Side-chain replacements in a minibinder against an aminotransferase

The target is an aminotransferase from Actinomycetes, possibly a single domain of the enzyme.

Target sequence: MELNGSPITESDLAALGLVGYGHFTSMRVENHAVRGLSQHMDRLIRDCRTVFDTELDPDRVRELIRHALPDTASPVVVRVTVFDPHLGLGKPGADADPQILVTSREAPAVPQAPLTLRSAVYTRDLPKTKHVGLFGSLYQRRLAQRDGADDVLFTLADGTITEIATSNIGVISDGQLIWPQAEVLPGITMRLLSQTLDEDVVVKPITLAELPHVDGAVATNAAVGVRAIARIDNVDLPVDHEMIARLRTEYESIPPQRI

Starting binder sequence: MRYVANVLLVGVYGIDEEEEREIEEVLQEIAEEVIEEYGDEVDDPREMRRLIRRAAREWLEENRPDLKNVYLSIDVEKVTEEEYERRRRQ

Here is the predicted structure of the unmutated complex.
């Protein structure tokens, strides 16, 4: 666990936990390479401007990742968290000096079992920013899990689908992958799949009421790629539609970029 | 019957939301021009979408080469004149 290339102190780590102000990206790393590395860097740069009014140097971020990588052949998930350990609760408007925390964990096995979801009316603060303000999302996930689902699907009050707490959601209909037209985190896996599938991808509004009529659904994120969705609330969804396998294969075929 | 199109940028980083919307408005105008030029001779919405994508890509390459790799959602429908008029009034 390294902050700006050095072991993080308890004090600096405690500042992150006590203030909870920053942003991050999580990347699946295999053989020192990442699918969508440049897109991950671009999102960190944009979010650093939004959260800290600061320009982040992507070459420095990549150097710090390389320094912190474990010496292992196994895939890992690397999380880059950007925060200022000296920007406190008393004056969040002060000039920031954000620092770069690199952590890693064992990557989940892929493919993951099909996901079950409970819907909830909820919207993340700053939905286009991948910030560390996770309380609301975690609360909604907790309620969904205590009701027997794996995760939570967020909707607007009118039933418009937006995103899963941990993933983008795509639905499959008539040979197309459809992403919700809503304010969501534009995930790196979602963006990469949209590049690869091109004419077979559209963005338009999707509602809970439409789910019984779709051909399938997937959850996407950078840690696991493409995961089938088995059920949303009381609606069972096909998990074996050929497009799901195609999406997984297309994603896995994207050349990773060396860190 | 007439075509309607909706053009969106997908997952753009590095420009602000106001600039993103301004570019989407230009691309939407391009889509409408393509529909006006080819709408009577193209029967297949998928072919119309390809024409719109090509024109949008050409504009981006010429005017915003920094965005040449952005991903475009181009949703094209062929609707009745009655439906077109109803959508316009909303």

All structures and binding effects described here are computed, and none is measured.

1. The first mutant changes leucine 8 to methionine in the binder's first strand, and computed binding goes down. Methionine is also hydrophobic, but unbranched and more flexible. Neither this mutant nor the starting design has a reliably modelled position on the target, so no contact accounts for the difference. The starting design is the current lead.

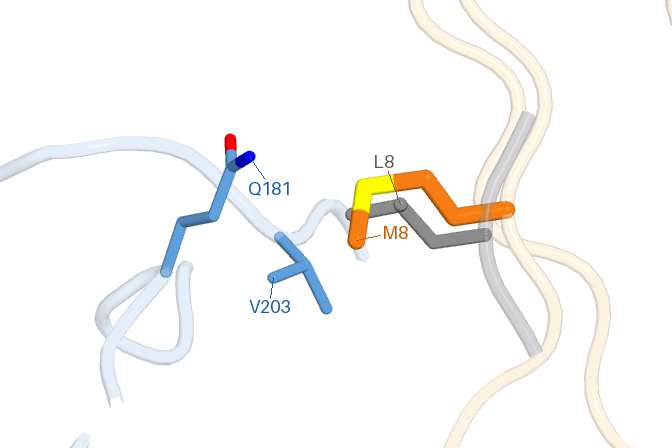
Leucine 8 to methionine is shown with target Gln181 and Val203, with the old side chain in gray, the new one in orange and the target's residues in blue. These views use one predicted model apiece and draw its polar contacts as dashes; the text counts only contacts that most of the models share.

2. Changing glycine 11 to glutamate in a binder loop leaves predicted binding essentially unchanged. Unlike the starting design, the mutant has identifiable contacts: Glu11 rests against target Pro186 and Arg191, and a backbone hydrogen bond links it to Arg191. These bring no clear advantage, and Gly11 stays.

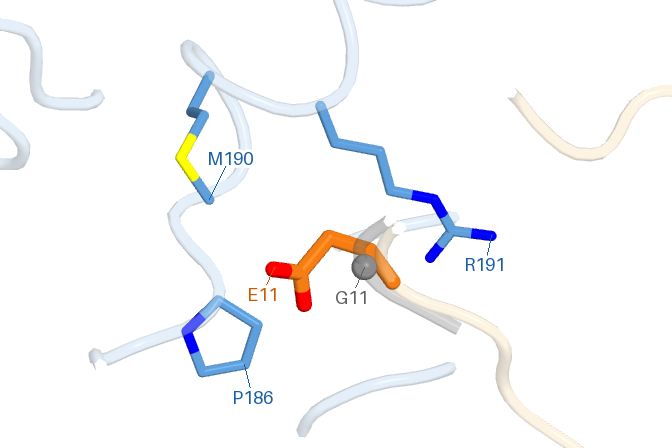
Glycine 11 to glutamate is shown with target Pro186, Met190 and Arg191.

3. With tyrosine 13 to histidine, in the same binder loop, predicted binding is reduced. Histidine offers a smaller, more polar ring, but the placement of the binder is too uncertain with either residue to tie the loss to a contact. Tyr13 is retained.

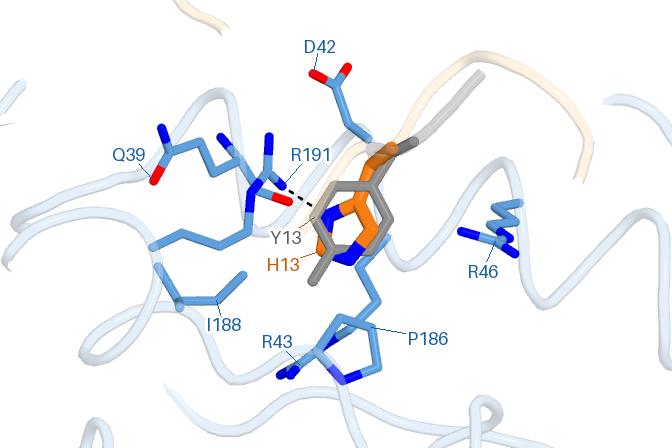
Tyrosine 13 to histidine is shown with target Gln39, Asp42, Arg43, Arg46, Pro186, Ile188 and Arg191.

4. A mutant combining leucine 8 to asparagine with valine 10 to glutamine is inferior by the score. Both replacements put polar amides in place of hydrophobic side chains, one in the binder's first strand and one in the following loop. Lost nonpolar surface may be the cause, but there is no dependable model of the complex and the two effects cannot be separated. Neither is kept.

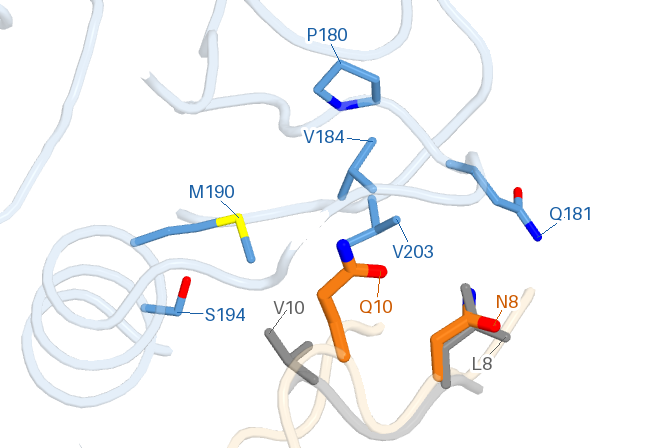
Leucine 8 to asparagine and valine 10 to glutamine are shown with target Gln181, Met190, Ser194 and Val203.

5. Computed binding goes down on changing glutamate 17 to proline in the binder's first helix. Proline removes a negative charge and restricts the backbone. Either could matter, but the binding arrangement remains unresolved before and after. Glu17 stays.

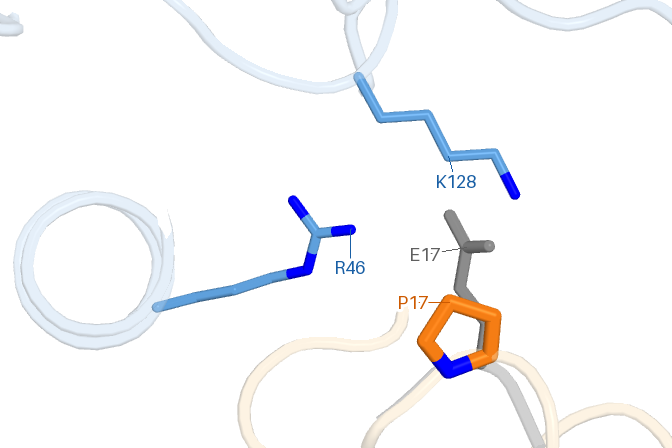
Glutamate 17 to proline is shown with target Arg46 and Lys128.

6. Arginine 49 to lysine, in the binder's second helix, makes little difference to predicted binding. The positive charge is conserved, and neither version settles convincingly on the target. The starting design remains the current lead.

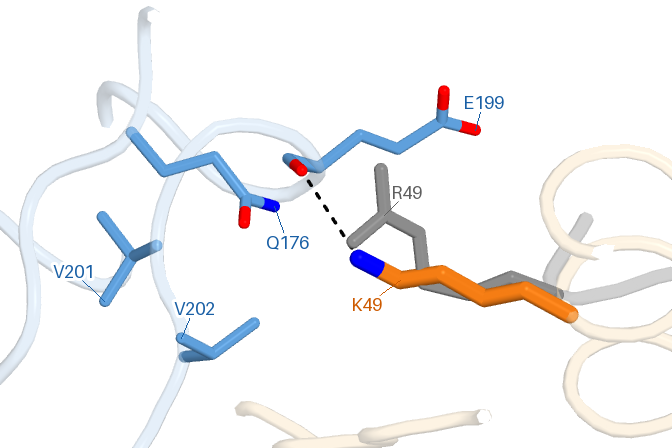
Arginine 49 to lysine is shown with target Gln176, Glu199, Val201 and Val202.

7. Tyrosine 71 to tryptophan together with isoleucine 74 to tryptophan reduces predicted binding. The binder gains bulky rings in a loop and in its second strand, yet still finds no well-defined position. Contacts offer no explanation, and both replacements are dropped.

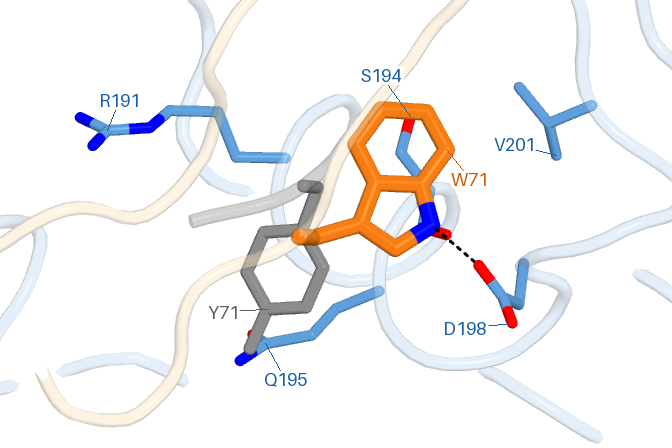
Tyrosine 71 to tryptophan is shown with target Arg191, Ser194, Gln195, Asp198 and Val201.

8. The mutant pairing glycine 14 to asparagine with asparagine 69 to aspartate is far superior by the score. The binder now adopts a defined position, although these two loop residues contribute little direct contact. Asn14 has no persistent partner, and Asp69 only grazes target Arg191 and Gln195. Asparagine might restrain its loop, and aspartate might suit the nearby positive charge of Arg191, but neither can be credited alone. This mutant becomes the current lead.

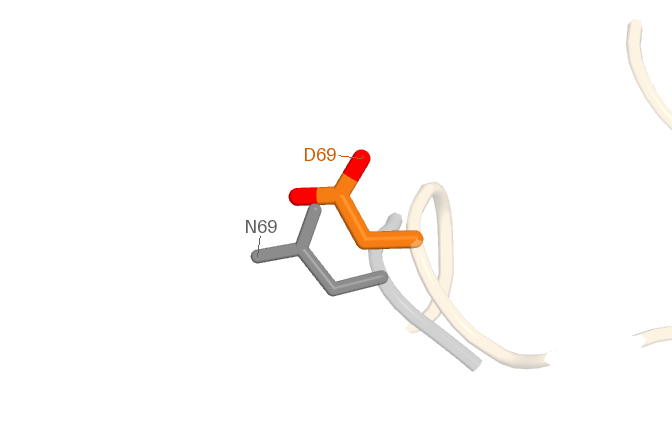
Asparagine 69 to aspartate is shown, with no target residue close enough to be drawn.

9. On changing glycine 11 to aspartate, computed binding goes down sharply. In the current lead, the backbone of Gly11 hydrogen-bonds to target Arg191, whereas Asp11 merely lies against target Pro186. Binder Tyr13 slips from target Gln39 and Arg43 toward Arg46, and binder Asn6 loses a hydrogen bond to target Gln181. New packing by binder Val10 and Arg53 does not compensate. Glutamate made the Arg191 bond and was tolerated in the starting design, so the likely problem is a displaced loop rather than negative charge as such. Gly11 is retained.

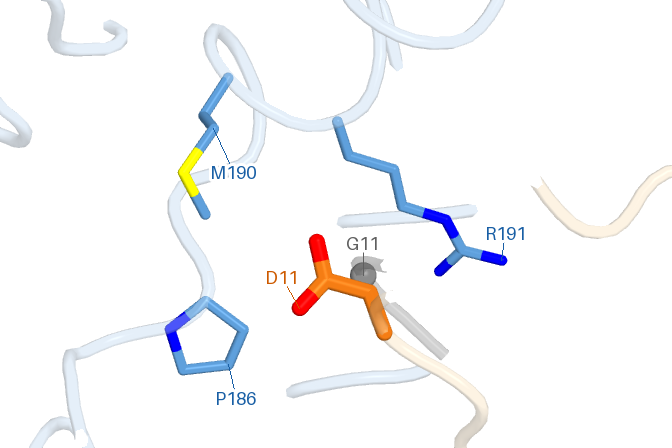
Glycine 11 to aspartate is shown with target Pro186, Met190 and Arg191.

10. Predicted binding is improved by tyrosine 71 to alanine. Tyr71 lies across target Ser194, Asp198 and Val201 and hydrogen-bonds to the backbone of the last two, while Ala71 simply sits against Ser194 and Gln195 on a target helix. Binder Arg49 also loses its hydrogen bond to the backbone of target Glu199. In exchange, binder Val10 reaches target Ser194, binder Arg53 meets target Glu199, and binder Arg57 forms a salt bridge with target Asp198. The ring apparently stood in the way of a better overall fit, despite its own contacts. Ala71 enters the current lead.

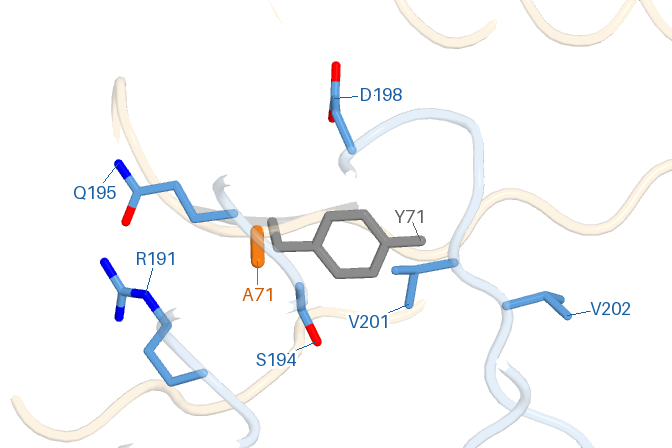
Tyrosine 71 to alanine is shown with target Ser194, Gln195, Asp198 and Val201.

11. Aspartate 75 to glycine, in the binder's second strand, gives a mutant that is far inferior by the score. Asp75 touches target Val202, whereas Gly75 holds no lasting contact, and the hydrogen bond from binder Asn6 to target Gln181 disappears. Glycine is poorly suited to strands, so a loosened binder sheet may add to the cost of the missing side chain. Asp75 stays.

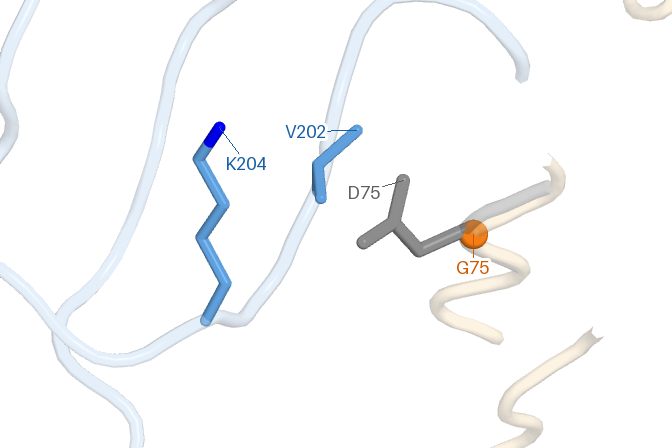
Aspartate 75 to glycine is shown with target Val202 and Lys204.

12. Computed binding goes up with valine 10 to isoleucine. Binder Val10 nestles against Met190 and Ser194 on a target helix. Ile10 keeps both contacts and also reaches Val203 on a target strand. The extra carbon probably fills this largely hydrophobic space more completely while preserving valine's branched shape. The mutant becomes the current lead.

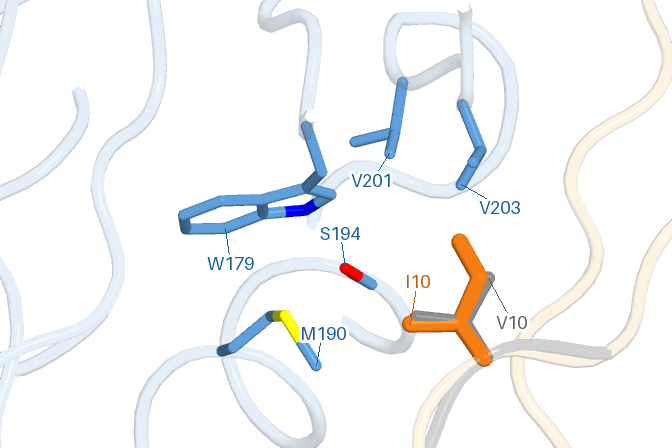
Valine 10 to isoleucine is shown with target Met190, Ser194 and Val203.

13. When leucine 8 to lysine is combined with alanine 71 to phenylalanine, predicted binding is greatly reduced. Lys8 touches target Gln181 and Val203 as leucine does, but brings a charge beside a hydrophobic residue. Phe71 leaves target Gln195 and spreads over Ser194, Asp198 and Val201, much as tyrosine did. Binder Arg49 regains its bond to target Glu199, while binder Arg53 loses contact there and binder Asp69 loses a backbone hydrogen bond to target Gln195. This suggests a return toward the earlier fit, although the lysine may share the blame. Neither replacement is kept.

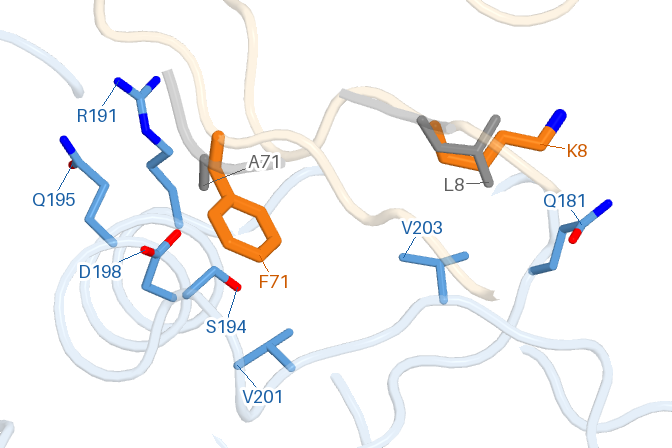
Leucine 8 to lysine and alanine 71 to phenylalanine are shown with target Gln181, Ser194, Asp198, Val201 and Val203.

14. Tyrosine 13 to phenylalanine with leucine 72 to isoleucine leaves computed binding about level. Phe13 preserves the ring's packing against target Gln39, Asp42, Arg43, Pro186, Ile188 and Arg191, but lacks tyrosine's hydrogen bonds to the backbone of target Pro186 and Gly187. Ile72, in the binder's second strand, only brushes the target, as leucine does. The bond from binder Asp69 to target Gln195 is also lost. Unless the replacements offset each other, the ring seems to matter more than its hydroxyl. The current lead stands.

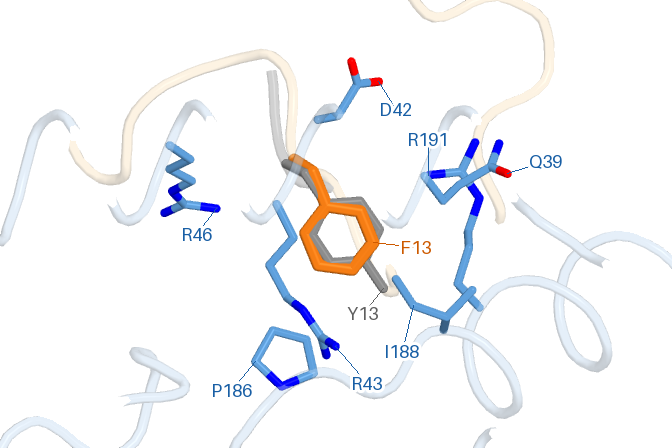
Tyrosine 13 to phenylalanine is shown with target Gln39, Asp42, Arg43, Pro186, Ile188 and Arg191.

15. Tyrosine 13 to glutamate proves inferior by the score. Glu13 forms a salt bridge with target Arg191, hydrogen-bonds to the backbone of Arg43 and touches Arg46. However, it gives up the ring's contacts with Gln39, Asp42, Pro186 and Ile188, along with the bonds to Pro186 and Gly187. Binder Ile10 also parts from target Met190, and binder Asp69 from target Gln195. Matching the charge of these arginines appears to be worth less than filling the space beside them. Tyr13 stays.

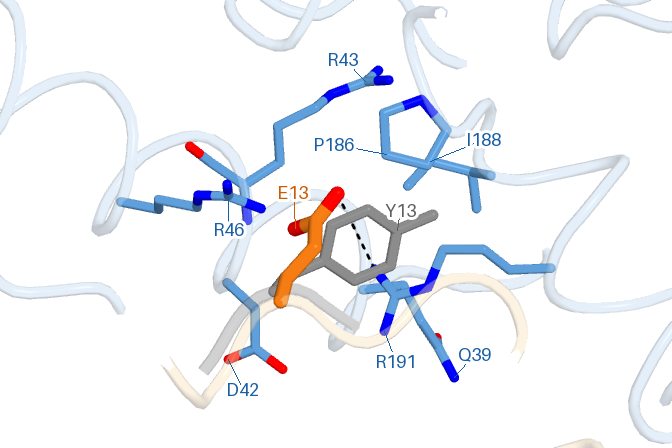
Tyrosine 13 to glutamate is shown with target Arg43, Arg46, Pro186, Ile188 and Arg191.

16. With aspartate 69 to glutamate, predicted binding is practically unchanged. Both binder residues make a backbone hydrogen bond to target Gln195, which plausibly explains why side-chain length matters little. The current lead keeps Asp69.

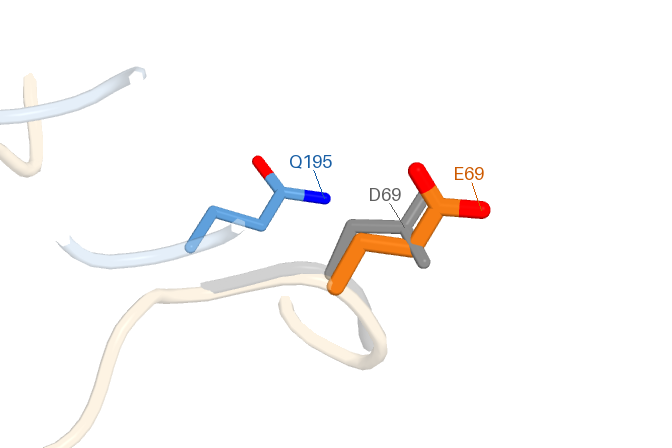
Aspartate 69 to glutamate is shown with target Gln195.

17. For tyrosine 13 to asparagine plus alanine 71 to glutamine, computed binding goes down steeply. Asn13 makes only glancing contact with target Asp42 and Arg191, where the ring packed broadly. Gln71 hydrogen-bonds to the backbone of target Ser194 and Asp198, and the whole binder shifts. Salt bridges appear from binder Arg53 to target Glu199 and from binder Asp75 to target Lys204. Meanwhile, binder Ile10 leaves target Met190 and Ser194, and binder Gly11 loses its bond to target Arg191. The new polar contacts seem a poor trade for the loop's fit, though the individual effects are unknown. Both replacements are discarded.

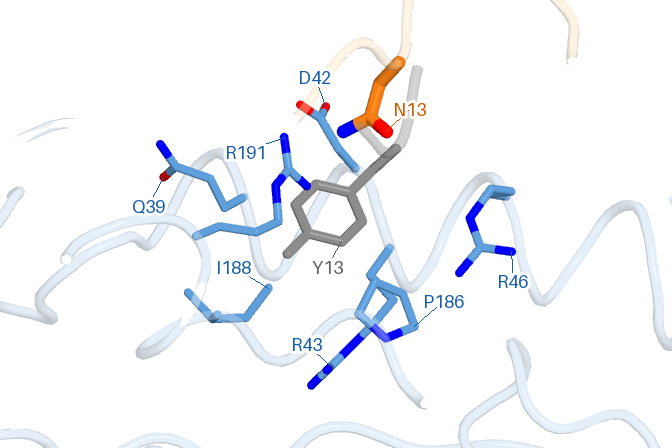
Tyrosine 13 to asparagine is shown with target Gln39, Asp42, Arg43, Pro186, Ile188 and Arg191.

The best design is mutant 12, which carries valine 10 to isoleucine, glycine 14 to asparagine, asparagine 69 to aspartate and tyrosine 71 to alanine. It has a confidently modelled interface, and its predicted binding is greatly improved over the start.

Final binder sequence: MRYVANVLLIGVYNIDEEEEREIEEVLQEIAEEVIEEYGDEVDDPREMRRLIRRAAREWLEENRPDLKDVALSIDVEKVTEEEYERRRRQ

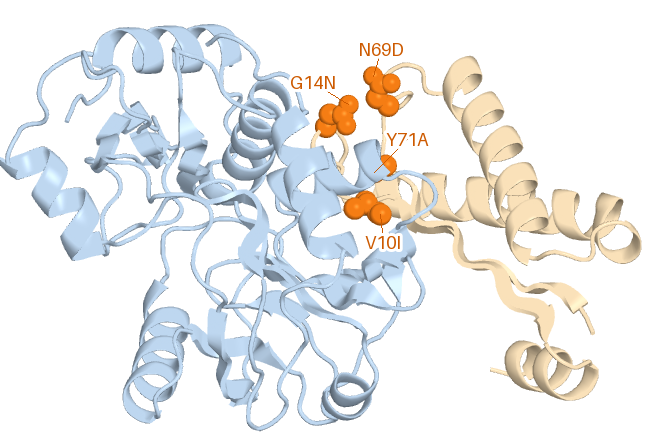
The final complex is shown with the target in pale blue, the binder in pale orange and the side chains that differ from the start as orange spheres.

Against this target, the predictions favor a binder loop that fits closely around Pro186 to Ser194. Binder position 13 calls for a large aromatic ring against target Gln39, Asp42, Arg43, Pro186, Ile188 and Arg191: tyrosine, or probably phenylalanine. Position 10 is best as isoleucine, spanning target Met190, Ser194 and Val203, with Leu8 alongside on target Gln181 and Val203. Glycine serves at position 11, where the backbone bonds to target Arg191.

Elsewhere on the binder, the predictions favor a small residue at 71 against target Ser194 and Gln195, and accept either acidic residue at 69. Asn14 and Asp69 are best carried together, since their benefit is seen only as a pair. In the final model, binder Arg53 and Arg57 form salt bridges with target Asp198, binder Arg50 and Arg53 lie against target Glu199, binder Glu17 pairs with target Lys128, and binder Ser73 hydrogen-bonds to the backbone of target Val203. The separate worth of these contacts is not established.

The predictions argue against histidine or glutamate at binder position 13, aspartate at 11, methionine at 8, proline at 17, glycine at 75 and a bulky ring at 71. Polar residues at 8 and 10, asparagine at 13 and glutamine at 71 are also suspect, although they appear only in double mutants. Above all, the predictions disfavor gaining a hydrogen bond or salt bridge at the expense of the packing around binder positions 10 and 13.